User: The site on ShcF, a type III chaperone from the Pseudomonas syringae group, is largely helical and mixes hydrophobic side chains with acidic and basic ones. How can a nanobody cover the greasy parts while accommodating the charges?

Target sequence: MKNAFDLLIDRLAKDYKMPELPVNQHEHEVYCFDFKEVSIKIYQDAFKWVYFLSDIGVVDTLDSHACQRLLRLNEFNLSTPFFTVGLTERNGGVVHTRIPLLNLDSVEMRRVVEALLNVSGEVKKTFGFV

Starting nanobody: QVQLVESGGGLVRTGGSLRLSCAASGSSFIILVVKWYRQAPGLQREWIATINSYLSTEYASSVEGRFTGSRENEETVYLYLNNLEPEDTAVYYCEVYDYARGEDYWGQGTQVTVSS

A model of the two together, with the target as the first chain:
């Protein structure tokens, strides 16, 4: 039986003409969407937060100037959603946000995904993640 | 499909100002990042600004401090051209890349002419 989150995911997949994703357990289920330049993961936690995360690749080295530029991307602002840009231990770039399920419908879901793709794509190009 | 239309070009004197607009129509596509380019006669197209909703807006050194971008709404972005010089004479283009579909959209351009 599909829950509200699964229905939002189904609609998102349909909007991008992607294969129907299998129905699994509602909580902690990770849905993956592969776009031309980035992939995103979307999942819901036990507290009905929906997480949007993109993996933008890795970069060989970042000097201190590039690291400062990356940190300034997280400068305080009132954008909604607010996206966090971060690094993993192996210089993997990630961009992510979270939004309560109650604040999501099909239109907002698509808006957040398109914004995430834009931020991720521009960061990937600017800093050379591959 | 998204259609981009630039407008606001024209003839101005040195030191004058213009406001260019880049507007999307015929789609629910949300403009989040707009890149501005210009092409003077006989020269290659030159990037001049990236107007960003979620990241820092950036300018080429040739226009920094004189040109300012702003977003009006989800469908329209402005580029304010101040303290114009004859060297700014060019056709100005906006470009939007659709990361979800991997498609690039360009407007047809708007002419800016700066006279002495």
């Amino acid at each position: 039986m599909k829950n509200a989150f699964d229905l939002l995911i189904d609609r998102l997949a349909k909007d991008y003409k992607m294969p129907e994703l299998p129905v699994n357990q509602h909580e902690h289920e990770v849905y993956c969407f592969d776009f031309k330049e980035v992939s995103i993961k979307i999942y819901q936690d036990a507290f009905k937060w929906v997480y949007f995360l993109s993996d933008i690749g890795v970069v060989d080295t970042l000097d201190s100037h590039a690291c400062q530029r990356l940190l300034r991307l997280n400068e305080f602002n009132l954008s909604t959603p607010f996206f966090t840009v971060g690094l993993t231990e192996r210089n993997g770039g990630v961009v992510h946000t979270r939004i309560p399920l109650l604040n999501l419908d099909s239109v907002e879901m698509r808006r957040v995904v398109e914004a995430l793709l834009n931020v991720s794509g521009e960061v990937k190009k600017t800093f050379g993640f591959v | 499909q998204v259609q981009l239309v630039e407008s606001g070009g024209g003839l101005v004197r040195t030191g004058g100002s213009l406001r260019l607009s880049c507007a999307a129509s015929g789609s629910s596509f949300i403009i989040l990042v707009v890149k501005w380019y210009r092409q003077a006669p006989g020269l290659q197209r030159e990037w001049i600004a990236t107007i960003n909703s979620y990241l820092s807006t950036e300018y080429a050194s040739s226009v920094e401090g004189r040109f300012t971008g702003s977003r009006e709404n989800e469908e329209t972005v402005y580029l304010y051209l101040n303290n114009l010089e004859p060297e700014d004479t060019a056709v100005y283009y906006c470009e939007v890349y659709d990361y979800a579909r991997g498609e690039d959209y360009w407007g047809q351009g708007t002419q800016v002419t700066v006279s002495s």

Model: Each substitution can be judged against the running best, initially the starting design. All structures here are models, and effects on binding are predicted from them rather than measured. Substitutions are always in the binder, and numbering is sequential along each chain, not an antibody scheme.

User: What does p.Ala100Asp do in CDR3?

Model: Ala100 rests against target Tyr16 and Phe35. The variant comes out far behind in the prediction. No reliable pose emerges, but a charge may be costly beside these aromatic rings.

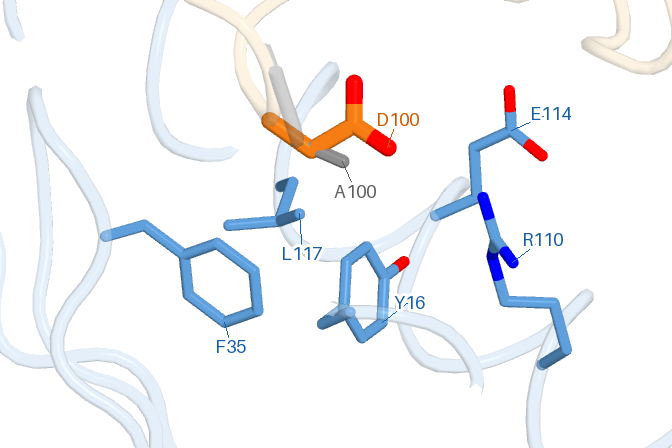
p.Ala100Asp, with the old side chain gray, the new one orange, and target residues including Tyr16 and Phe35 blue. The close-ups each come from a single predicted structure, whose polar contacts are dashed; the text follows the consensus of the predictions, so the two can differ.

User: And p.Tyr97Gly + p.Tyr99Met, in the same loop?

Model: Tyr97 hydrogen-bonds to target Glu37, while Tyr99 lies against target Glu37, Leu117, Asn118 and Gly121 and hydrogen-bonds to Glu122 and Lys125. The pair is computed to be strongly unfavorable. The binder's placement becomes uncertain, and neither substitution can be blamed separately.

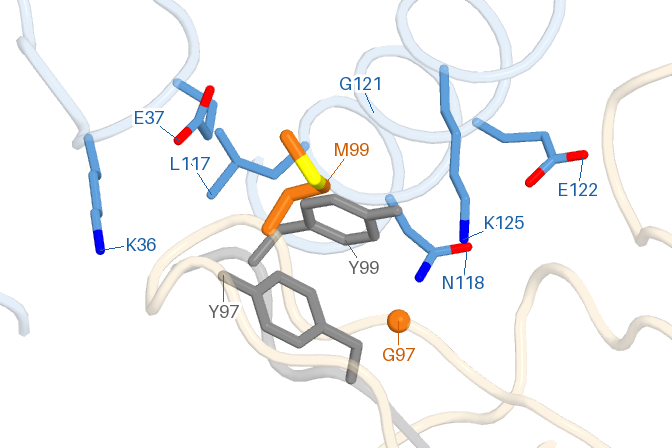
p.Tyr97Gly + p.Tyr99Met with target Glu37, Glu122 and Lys125.

User: What about p.Phe29Gly + p.Tyr54Asn?

Model: Phe29 in CDR1 has no consistent target contact. Tyr54 in CDR2 touches target Ser79, Phe83, Ala115 and Val119 and hydrogen-bonds to the Thr80 backbone. The modelled interface deteriorates sharply, leaving no dependable pose. Lost aromatic packing or an altered CDR1 shape could be responsible.

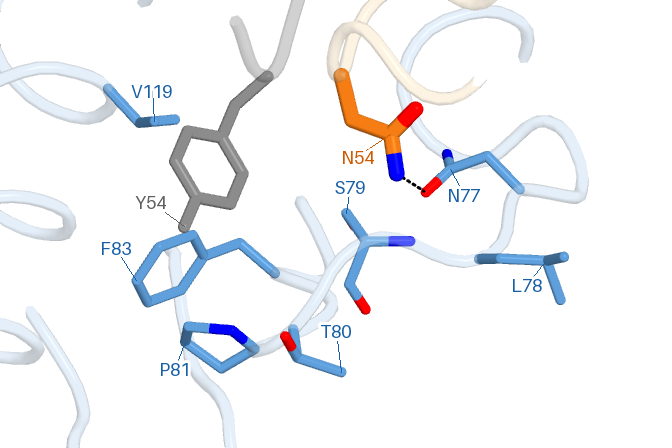
p.Tyr54Asn with target Ser79, Thr80, Phe83 and Val119.

User: How does p.Ala100Lys fare?

Model: Replacing the methyl group beside target Tyr16 and Phe35 with lysine puts the variant far behind in the prediction, without a trustworthy pose. Since both charges fare badly, the spot probably suits something small or nonpolar.

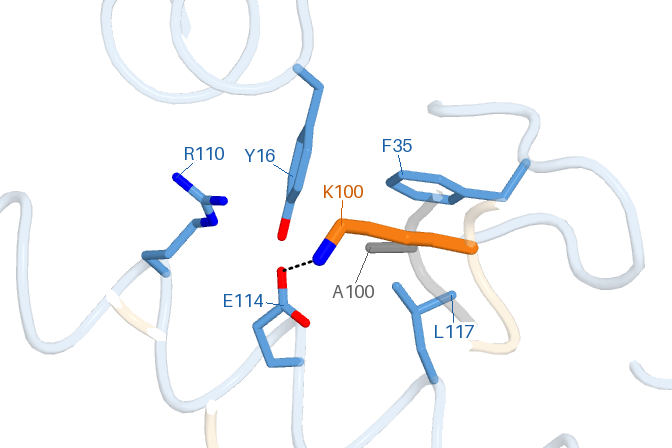
p.Ala100Lys with target Tyr16, Phe35 and Glu114.

User: What does p.Tyr99Met do alone?

Model: It removes the tyrosine that hydrogen-bonds to target Glu122 and Lys125, and is computed to be unfavorable. The pose is unresolved, though a flexible side chain without a hydroxyl might anchor CDR3 less well.

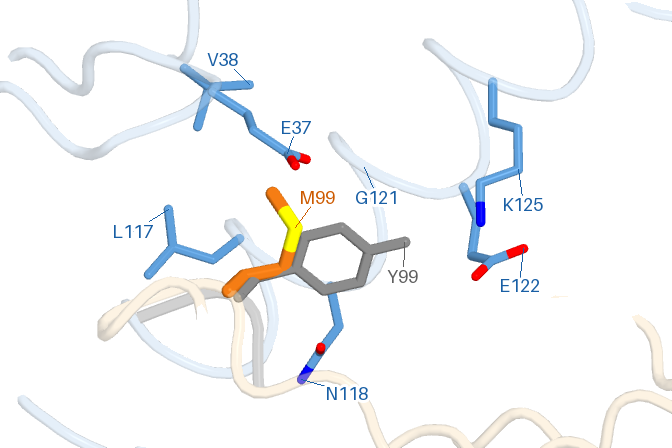
p.Tyr99Met with target Leu117, Glu122 and Lys125.

User: And p.Leu32Tyr in CDR1?

Model: Leu32 sits on target Ala115 and Asn118. The modelled interface improves, and Tyr32 enters the running best. It keeps those partners, perhaps covering them more fully with its ring. Elsewhere, binder Glu58 gains a salt bridge to target Arg69, and binder Asp98 no longer lies near the like-charged target Glu114.

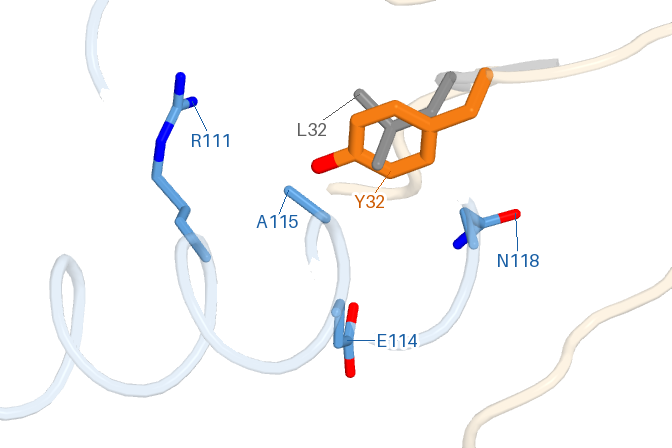
p.Leu32Tyr with target Glu114, Ala115 and Asn118.

User: What follows from p.Tyr54Trp + p.Tyr99Glu?

Model: Tyr54 now touches target Phe83 and Val119, and Tyr99 still hydrogen-bonds to target Glu122 and Lys125. This variant comes out behind in the prediction. Trp54 keeps only Val119, Glu99 forms a salt bridge with Lys125, and binder Tyr97 loses its hydrogen bond. The new ion pair apparently cannot offset the combined losses.

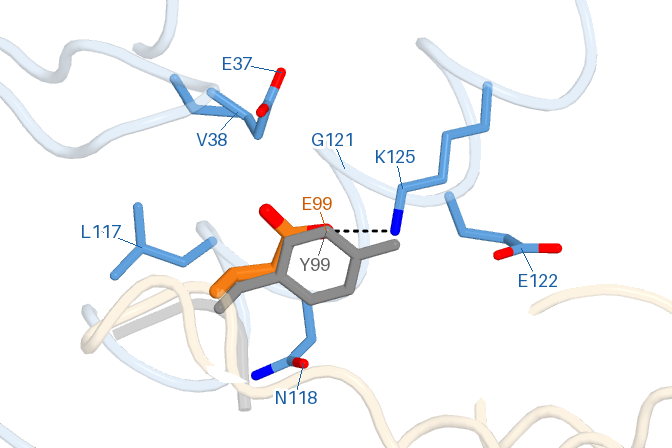
p.Tyr99Glu with target Glu37, Glu122 and Lys125.

User: How about p.Leu55His + p.Gly102Ala?

Model: Leu55 in CDR2 meets target Leu73, Glu122 and Val123, while Gly102 in CDR3 grazes target Lys36. Together the substitutions are computed to be unfavorable. Ala102 settles against Lys36, but His55 retains only Leu73. A polar ring may suit this largely hydrophobic patch poorly, although its effect is not isolated.

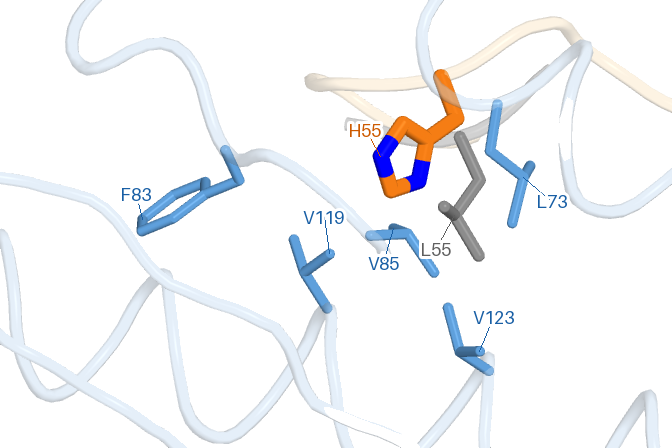
p.Leu55His with target Leu73, Val119 and Val123, the old binder superimposed on the new pose.

User: What happens with p.Tyr32Lys?

Model: Tyr32 covers target Ala115 and Asn118. With lysine, the modelled interface deteriorates. Lys32 merely brushes Asn118, and binder Asp98 is again near target Glu114, suggesting that coverage matters more here than a positive charge.

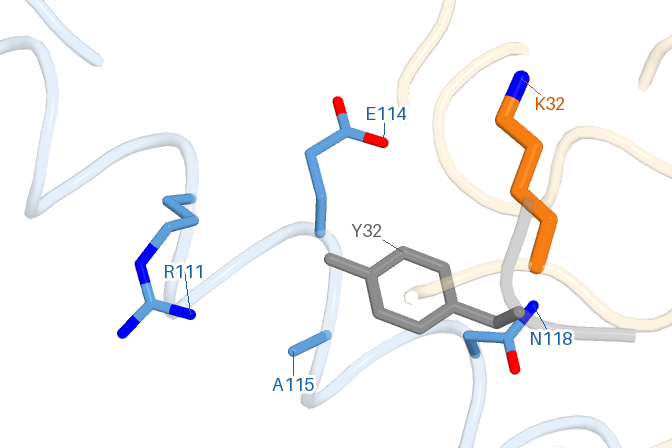
p.Tyr32Lys with target Glu114, Ala115 and Asn118.

User: And p.Ile30Thr + p.Val33Pro in CDR1?

Model: Ile30 leans on target Arg111, and Val33 on target Glu122. The prediction puts this variant far behind. Pro33 touches target Asn118 and Glu122, but Thr30 has no lasting partner and binder Tyr32 leaves target Ala115. Either substitution might reshape the loop.

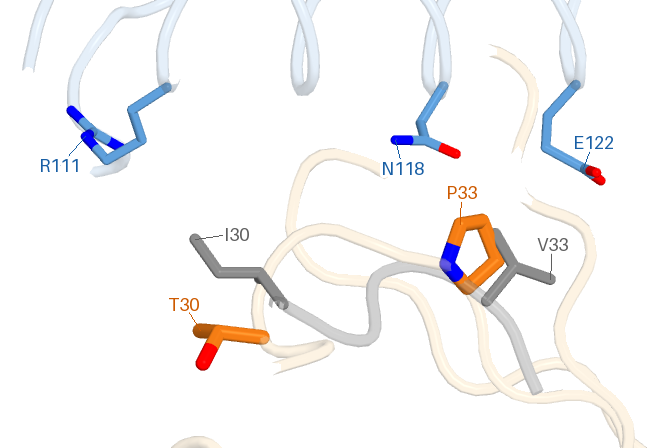
p.Ile30Thr + p.Val33Pro with target Arg111, Asn118 and Glu122.

User: What about p.Tyr99Asp?

Model: Tyr99 spans target Glu37 and the helix from Leu117 to Lys125. Aspartate is computed to be unfavorable. It keeps target Leu117 and Asn118, with a backbone hydrogen bond to the latter, but binder Tyr97 loses Glu37. The target's nearby glutamates may disfavor another acid.

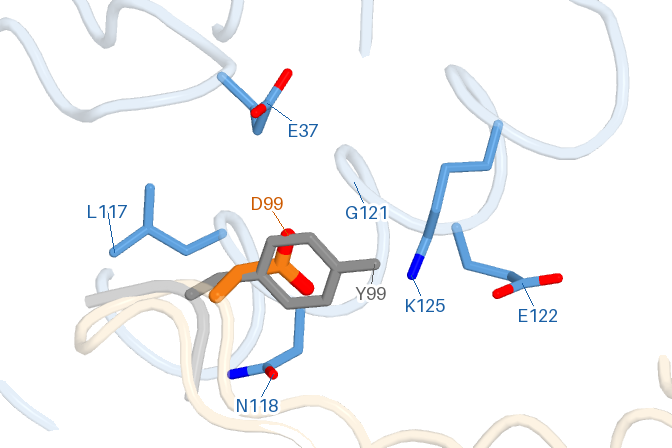
p.Tyr99Asp with target Glu37, Asn118 and Glu122.

User: How does p.Ser56Pro + p.Arg101Thr compare?

Model: Ser56 in CDR2 has no regular partner, while Arg101 in CDR3 forms a salt bridge with target Glu114. The variant comes out ahead in the prediction, and both substitutions carry forward. Pro56 rests on target Leu73, Thr101 skims target Lys36, and binder Tyr32 now hydrogen-bonds to Glu114. Binder Tyr54 also regains its bond to the target Thr80 backbone. These gains plausibly outweigh the lost salt bridge, but the credit cannot be divided.

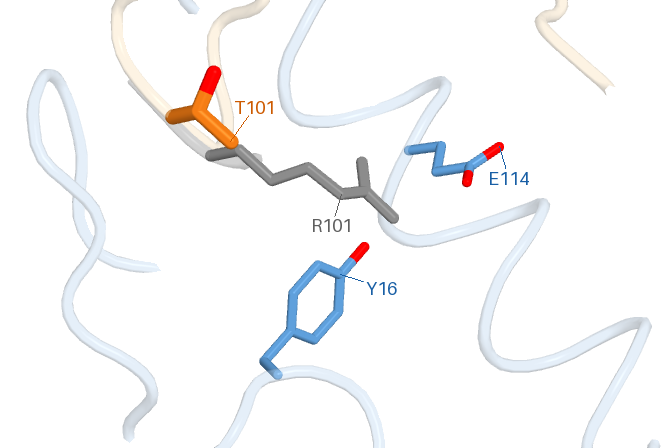
p.Arg101Thr with target Tyr16 and Glu114.

User: What does p.Glu58Lys do in CDR2?

Model: Glu58 pairs with target Arg69. On reversing its charge, the modelled interface deteriorates. Lys58 sits near that arginine, so repulsion probably replaces attraction.

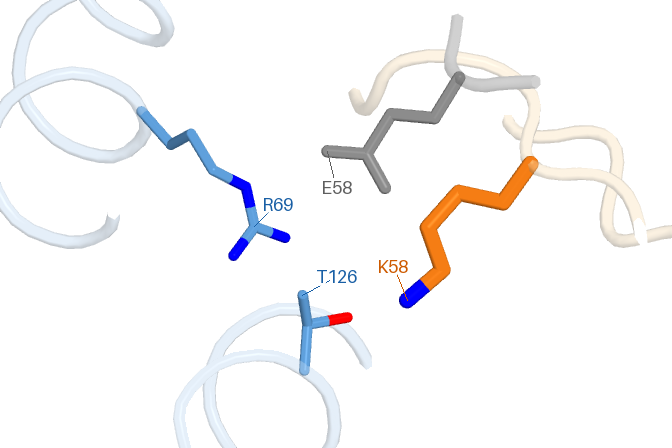
p.Glu58Lys with target Arg69 and Thr126.

User: And p.Ala100Val?

Model: Ala100 still contacts target Tyr16 and Phe35. Valine comes out behind in the prediction, keeping Tyr16 but trading Phe35 for target Glu114. Taken with aspartate and lysine, this suggests that even nonpolar bulk fits poorly.

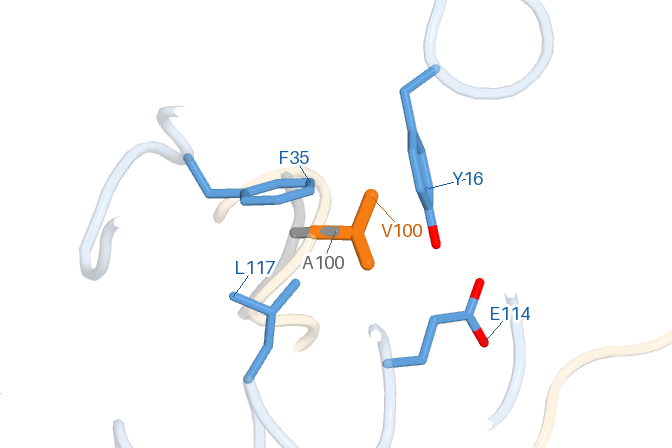
p.Ala100Val with target Tyr16, Phe35 and Glu114.

User: What is the effect of p.Leu55Val?

Model: Leu55 now nestles among target Leu73, Val119 and Val123. Shortening it is computed to be highly unfavorable. Val55 reaches only Leu73, and binder Tyr32 and Tyr54 lose hydrogen bonds. As with histidine, leucine's reach and shape seem hard to replace.

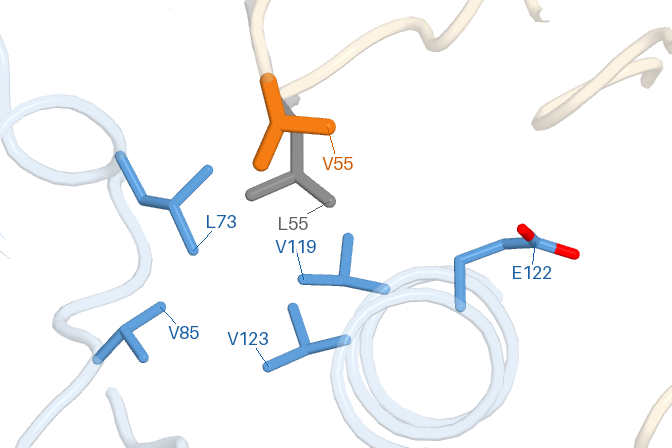
p.Leu55Val with target Leu73, Val119 and Val123.

User: How about p.Tyr99Thr?

Model: Tyr99 lies along the target helix, hydrogen-bonded to Glu122 and Lys125. The variant comes out about level in the prediction, so the running best keeps tyrosine. Thr99 touches target Leu117 and Asn118, hydrogen-bonding to the Leu117 backbone and, through its own backbone, to Asn118. These bonds may compensate for the ring in a way methionine and aspartate do not.

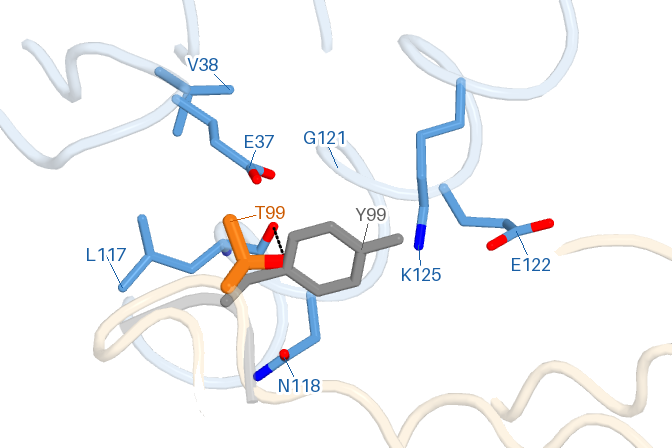
p.Tyr99Thr with target Leu117, Asn118 and Glu122.

User: And p.Asn52Trp in CDR2?

Model: Asn52 makes only glancing contact with target Glu122. The modelled interface improves, and Trp52 joins the running best. Its indole spreads over target Leu73, Val119, Glu122 and Val123, probably burying more hydrophobic surface. Its neighbors adjust: binder Leu55 leaves Leu73, and binder Tyr54 gives up Val119 and its hydrogen bond to target Thr80.

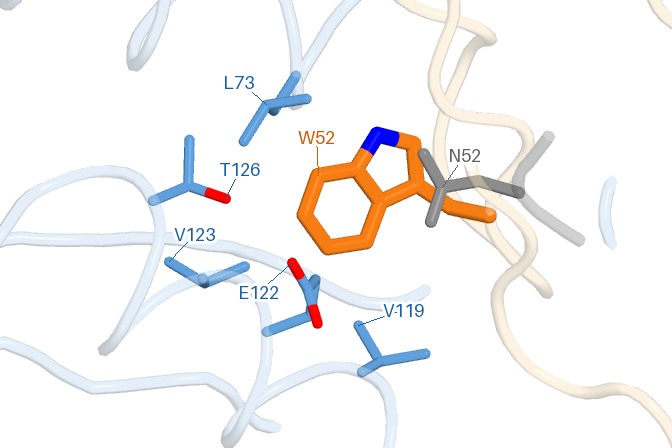
p.Asn52Trp with target Leu73, Val119, Glu122 and Val123.

User: Which design is best overall?

Model: The one carrying p.Leu32Tyr + p.Asn52Trp + p.Ser56Pro + p.Arg101Thr comes out far ahead of the start in the prediction, with a confidently modelled interface.

Final nanobody: QVQLVESGGGLVRTGGSLRLSCAASGSSFIIYVVKWYRQAPGLQREWIATIWSYLPTEYASSVEGRFTGSRENEETVYLYLNNLEPEDTAVYYCEVYDYATGEDYWGQGTQVTVSS

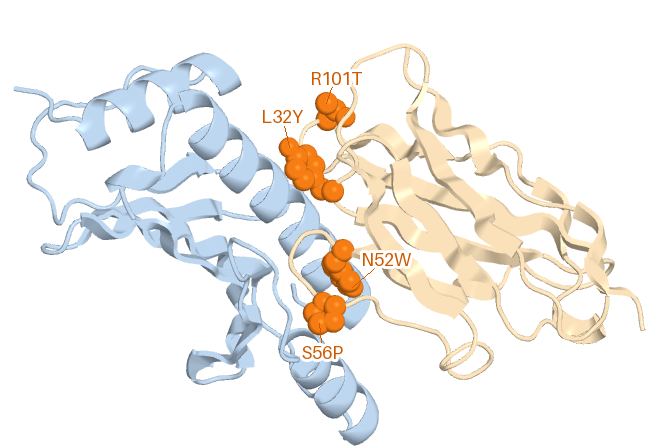
The whole final complex, target pale blue and binder pale orange, with side chains that differ from the start as orange spheres.

User: What does this target want from a binder?

Model: The predictions favor broad hydrophobic coverage from CDR2, with binder Trp52, Tyr54, Leu55 and Pro56 over the target patch around Leu73, Phe83 and Val119. Of these, only positions 52 and 55 are varied alone. They also favor an aromatic residue at binder position 32 against target Ala115 and Asn118, an acid at binder position 58 facing target Arg69, and a small alanine at binder position 100 beside target Tyr16 and Phe35. Binder position 99 does best with an uncharged, hydroxyl-bearing side chain, tyrosine or threonine.

In the binder, the predictions argue against charge or extra bulk at 100, lysine at 32 or 58, methionine or aspartate at 99, and a shorter side chain at 55.